Client: The target is the guanine nucleotide exchange factor MSS4 from Homalodisca liturata: MSGNNDLNSTVDVQSLIEEGKNKQTVFCIQCPSKILCKGVGHYKEIEFSLPNAGPKKIGSEGGVDKEVLKDYWQVDNIYDFENIGYSNTVDGHKYLICADCEVGPLGWQNLETKASYLAVARVKYGD

The starting binder is a nanobody: QVQLVESGGGLAKPGGSLRLSCVATGTLSSRGLKGWYRQAPGKDRELVAEIWRNGFAIYADSVKGRFTISRDDAKNAVYLQMSDLKSEDTAVYYCNIQRYLGRNRAGEGEDYWGQGTRVTVSS

Computed backbone of the complex, before any changes:
Amino acid sequence: MSGNNDLNSTVDVQSLIEEGKNKQTVFCIQCPSKILCKGVGHYKEIEFSLPNAGPKKIGSEGGVDKEVLKDYWQVDNIYDFENIGYSNTVDGHKYLICADCEVGPLGWQNLETKASYLAVARVKYGD
Amino acid sequence: QVQLVESGGGLAKPGGSLRLSCVATGTLSSRGLKGWYRQAPGKDRELVAEIWRNGFAIYADSVKGRFTISRDDAKNAVYLQMSDLKSEDTAVYYCNIQRYLGRNRAGEGEDYWGQGTRVTVSS
């Protein structure tokens, strides 16, 4: 219950995957911005401690308010995103942000491999 | 046209505090990733802190726990509260605002820099 993401259910994640890719168009969680077309992101199970989006918690600026997420859409070429922004580098990675409304973090990018990982739980889906 | 004007630099003793301010002029609203960078003589410019529109902030390891970034979008301002200053914090500090232009523009966008404000920490 505590600390588990809501998409830890195999059924919920599997309903979003078709042939290893995002079955539906991916939109920003907050605004109408399209982030990925259907079939562009490759599903990847990889654990990453991603800071929570939104205002800071009690008494902590950039503190330990993070969530371990394991379900991501992997995108290897940044130009395959319809809209995405990146933070400055921190600890060998960058964080993803919506380029239109600037909500985030939506995911992270590994600077060694250049792969971007868009969190399955931090976006909306539609057709 | 956007211009960034830094202020608040100066001389400080080790252990002291300074507050840097950066005010944007022109029609720059609440948009953009706002931050502070610094450049010591002979070194590359480095990130000090960055703050997003939603208040999320990142810090360089060397300043975590000592510096706090904040923004006031109503005043088009970004601030850096520096505490427990050390000689290695001596540098010119630059205000920066980055805006992405949207679709298929990852890594592209508007990038605004101030002229810099000098901070000197000496015993």

Where does it sit?

Consultant: Mainly across target residues 78 to 105, where hydrophobic Y95, I97 and P105 lie alongside polar N88 and acidic D100 and E102. Numbering is sequential along each chain, with no antibody scheme. All structures and binding effects here are computed predictions rather than measurements.

Client: Does Y100->L in the binder's CDR3 weaken binding?

Consultant: No, predicted binding is far stronger. Tyrosine lies against target G85, Y86 and A99 and hydrogen-bonds to the Y86 backbone. Leucine gives up that bond and meets target I97 and A99, which probably suit a compact aliphatic group. This mutant becomes the parent, the design that further mutations build on.

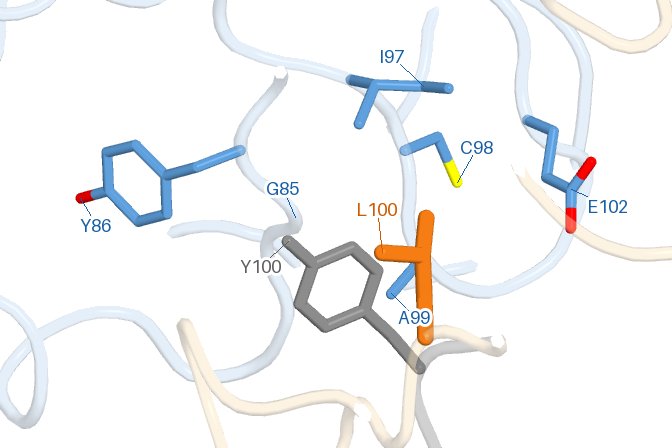
Y100->L near target G85, Y86, I97 and A99, with the old side chain gray, the new one orange and target residues blue. These views use one predicted model apiece and draw its polar contacts as dashes; the text follows the consensus of the predictions, so the two can differ.

Client: With E50->Q in CDR2, is the complex more or less stable?

Consultant: Less stable, as modelled. Glutamate rests against target S87 and N88 and hydrogen-bonds to both the backbone and side chain of N88. Glutamine keeps only the side-chain bond, suggesting that the carboxylate is the better acceptor here.

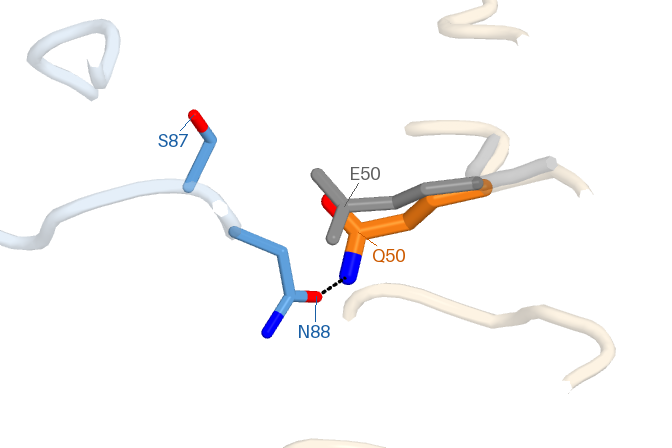
E50->Q beside target S87 and N88.

Client: Is W52->F in CDR2 predicted to improve on the parent?

Consultant: No, it is a large step backward. Tryptophan spans target S87, Y95, I97, G104 and P105, and phenylalanine loses Y95 in this mutant. The broader indole probably fills this surface better.

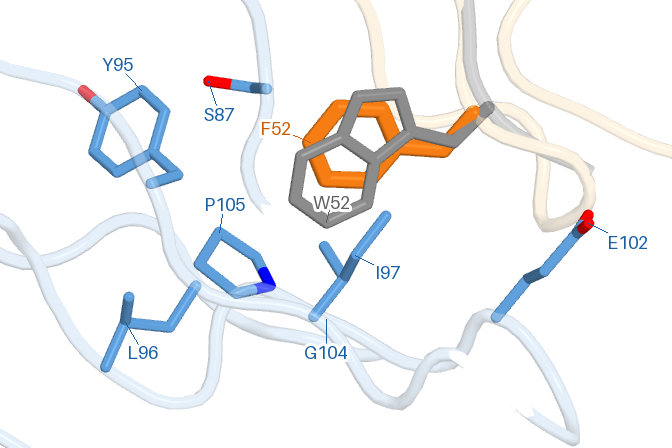
W52->F among target S87, Y95, I97 and P105.

Client: True or false: L100->Q with R103->D, both in CDR3, weakens binding.

Consultant: True, it is predicted to weaken. Glutamine hydrogen-bonds to the target's Y86 backbone but leaves I97. Aspartate bonds to the target's N83 backbone, where arginine only grazed the surface. The new bonds may not repay the lost hydrophobic contact, though neither mutation is isolated.

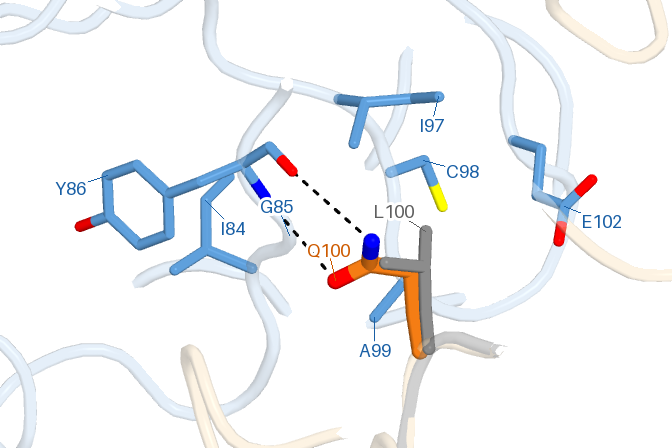
L100->Q near target G85, Y86, I97 and A99.

Client: Would R31->S in CDR1, together with L100->E, make the binder better?

Consultant: Probably not; the prediction is far worse. Serine loses arginine's hydrogen bond to the target's D100 backbone, glutamate finds no steady partner in place of target I97 and A99, and the binder shifts. Making the binder more negative beside an acidic loop may be the trouble.

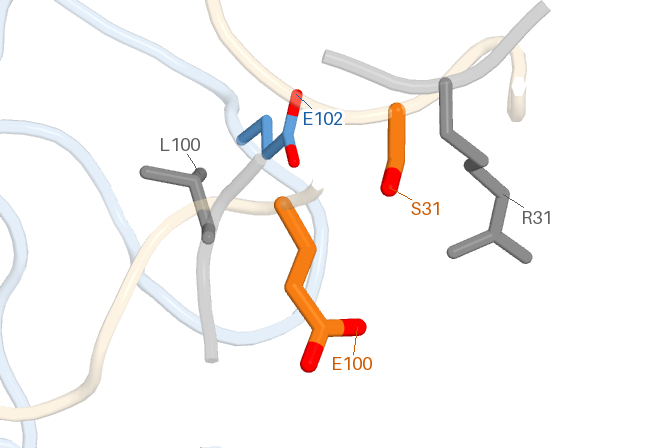
L100->E and R31->S with target E102, the old binder laid onto the new pose.

Client: Might I58->A in CDR2 plus G102->D in CDR3 make a weaker binder?

Consultant: Yes, a weaker one is expected. Isoleucine covers target V90 and Y95, while alanine reaches only V90. Aspartate puts a negative charge near target D100, where glycine had none. Either could contribute.

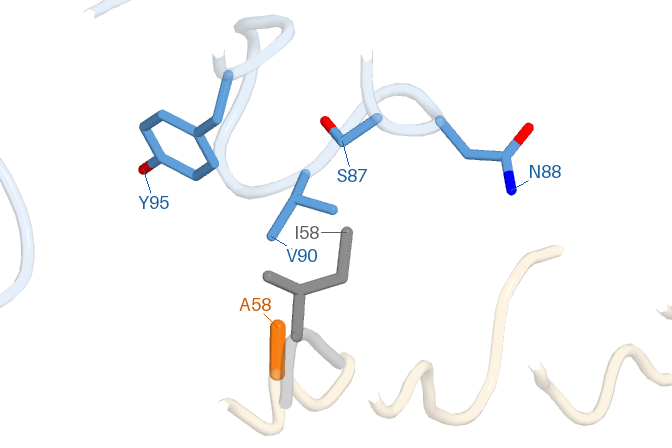
I58->A beside target N88, V90 and Y95.

Client: If N54->L and F56->Y go into CDR2, what happens to the complex's stability?

Consultant: Its predicted stability falls sharply. Leucine touches target V103 but cannot keep asparagine's hydrogen bond to the target's G104 backbone. Tyrosine retains phenylalanine's contacts with target P51 and P105 but loses Y95. The two costs cannot be separated.

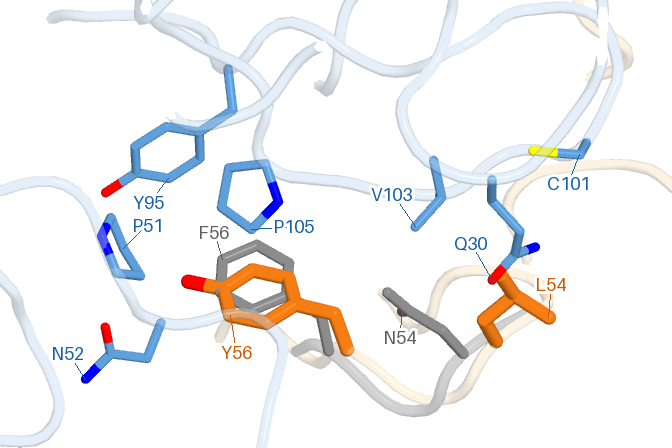
F56->Y and N54->L among target P51, Y95, V103 and P105.

Client: Is I58->N with A106->Y in CDR3 an improvement?

Consultant: No, it is modelled as much worse. Asparagine keeps target V90 and loses Y95, as alanine did, hinting that position 58 needs hydrophobic bulk. Binder A106 only skims the target around I78 and Y79, and tyrosine finds no lasting contact, so it may share the blame.

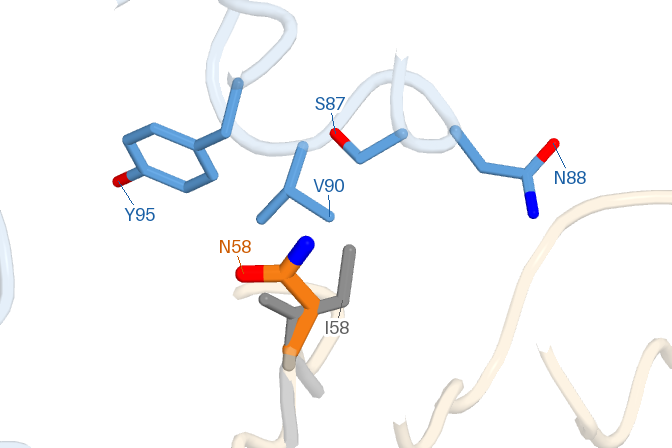
I58->N beside target N88, V90 and Y95.

Client: True or false: W52->F with L100->P weakens binding.

Consultant: True, and greatly, by prediction. Phenylalanine again misses target Y95, while proline keeps target I97 and trades A99 for G85. W52->F is already very costly alone, so this says little about proline.

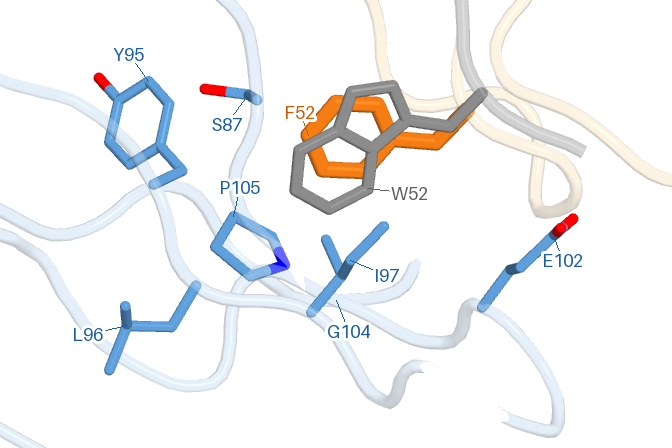
W52->F with target Y95, I97, G104 and P105.

Client: Would N104->G and G109->Y in CDR3 make the binder better?

Consultant: Probably, yes; predicted binding improves, and this mutant becomes the parent. Asparagine only brushes target E82, glycine brushes Y79 and E82, and position 109 has no steady contact either way. Binder Q98 gains a hydrogen bond to target N88. The loop may settle differently, but contacts at the mutated positions do not explain the gain.

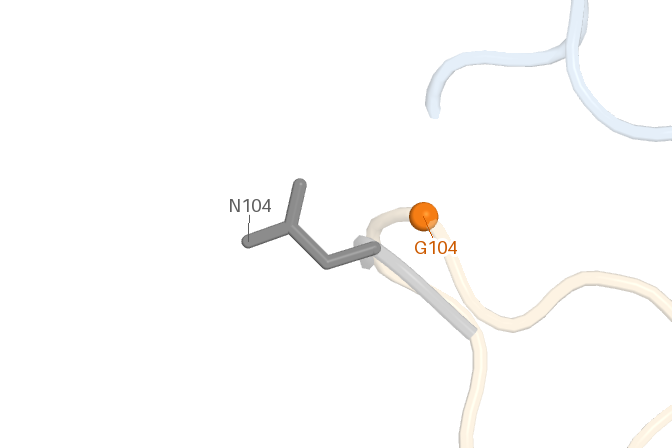
N104->G, with no target residue close enough to draw.

Client: Does W52->F with L100->G make this parent a weaker binder?

Consultant: Yes, far weaker in the prediction. Glycine has no side chain to replace leucine against target I97 and A99. Phenylalanine reaches all of tryptophan's partners this time, including target Y95, though touching the same residues need not mean fitting them as well.

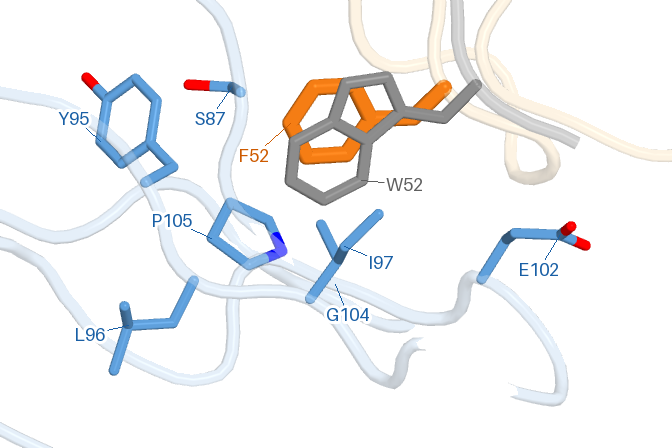
W52->F against target S87, Y95, I97 and P105.

Client: With G104->L and G107->K in the binder's CDR3, is the complex more or less stable?

Consultant: Less stable, as computed. The glycines lightly touch target Y79, E82, I84 and Y86, neither replacement holds a contact, and binder Q98 loses its bond to target N88. The loop may need glycine's flexibility at one or both positions.

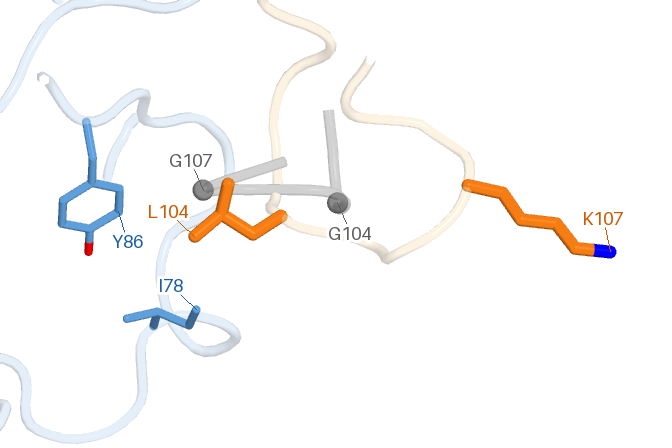
G104->L and G107->K with target I78 and Y86, the old binder laid onto the new pose.

Client: Is L33->I in CDR1 with Q98->R in CDR3 predicted to be an improvement?

Consultant: Yes, and it becomes the parent. Leucine only grazes target Y86, S87 and I97, whereas isoleucine settles against I97. Arginine gives up glutamine's hydrogen bond to target N88. Closer hydrophobic contact is a plausible reason, but the credit belongs to the pair.

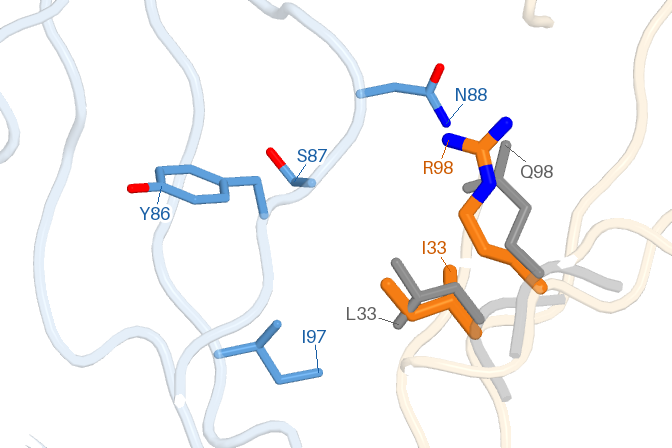
L33->I and Q98->R near target Y86, S87, N88 and I97.

Client: True or false: L100->F with G102->Y weakens binding.

Consultant: True, according to the prediction. Phenylalanine meets target G85, I97 and A99, as leucine does in this parent, and tyrosine, like glycine, hardly reaches target N83. Elsewhere, binder R103 loses its backbone bond to N83, and binder E50 and I58 lose contacts. The added bulk may disturb how the binder sits.

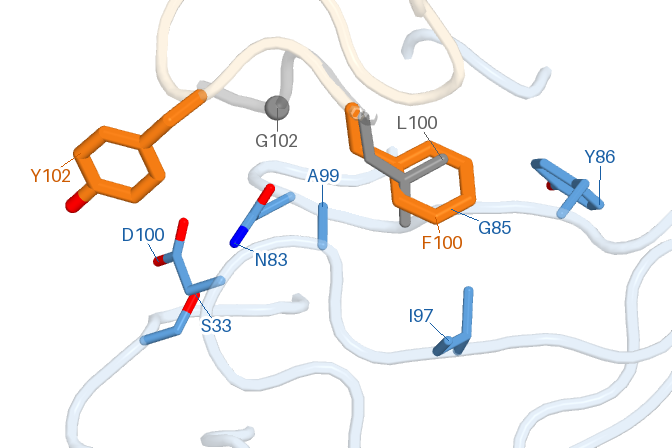
L100->F and G102->Y near target N83, G85, I97 and A99.

Client: Would E50->Q with L100->E make the binder better?

Consultant: Probably not; it is predicted to be far worse. Glutamine again loses target S87 and the N88 backbone bond. Glutamate bonds to the target's Y86 backbone but leaves I97. E50->Q alone costs less in an earlier parent, which suggests that glutamate at 100 adds to the harm.

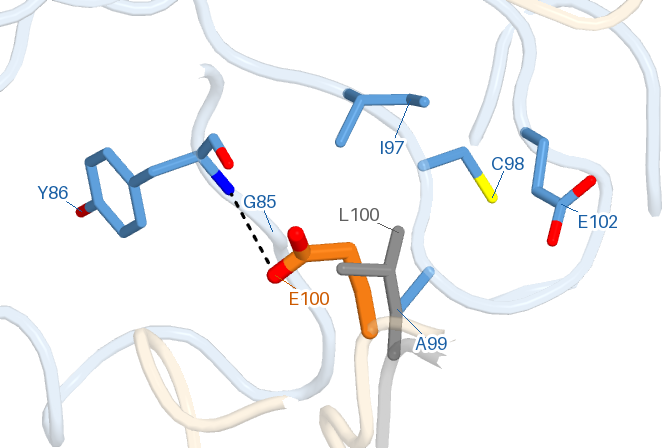
L100->E near target G85, Y86, I97 and A99.

Client: Might G32->S in CDR1 with R98->V weaken binding?

Consultant: Yes, modelled binding is much weaker. The local contacts do not explain it: serine keeps glycine's backbone bond to target E102, and valine, like arginine, scarcely meets target N88. Binder I33, L47 and E50 lose their close fit to target I97, N88 and S87 respectively, so the effect may be indirect.

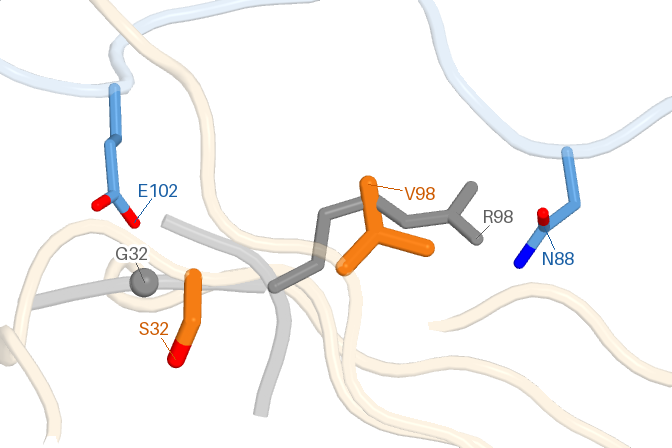
G32->S and R98->V with target N88 and E102.

Client: Which design is best overall?

Consultant: The one carrying Y100->L, N104->G, G109->Y, L33->I and Q98->R. It is predicted to bind far better than the starting design, with a confidently modelled interface: QVQLVESGGGLAKPGGSLRLSCVATGTLSSRGIKGWYRQAPGKDRELVAEIWRNGFAIYADSVKGRFTISRDDAKNAVYLQMSDLKSEDTAVYYCNIRRLLGRGRAGEYEDYWGQGTRVTVSS

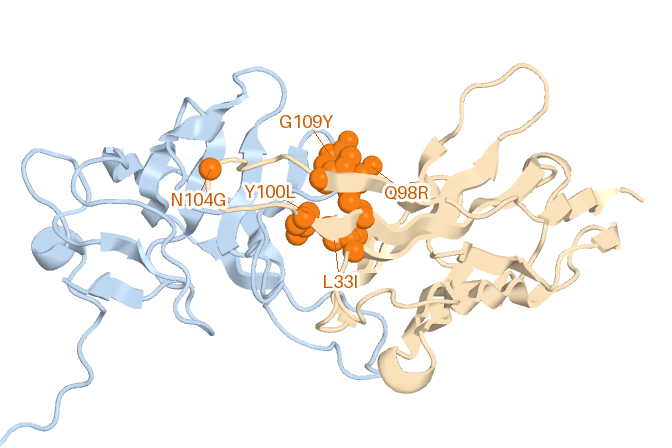
The whole final complex, with the target pale blue, the binder pale orange and side chains that differ from the start as orange spheres.

Client: What does this target want from a binder?

Consultant: The predictions favor hydrophobic cover for target Y95, I97, A99 and P105. On the binder, the clearest cases are a broad tryptophan at 52 and an aliphatic leucine at 100. Aromatic F56 and branched I58 and I33 extend that cover, though their support comes from paired mutations.

Around this core, they favor a carboxylate at binder position 50 to hydrogen-bond with target N88, which framework Y37 and L47 also contact. Binder R31, G32 and N54 add hydrogen bonds to the target loop from D100 to G104, and glycines at binder 104 and 107 seem worth keeping.

They disfavor shrinking binder W52 or replacing E50 with its amide. Less certainly, they argue against small or polar residues at 58, polar or aromatic residues at 100, and new negative charge near target D100 and E102.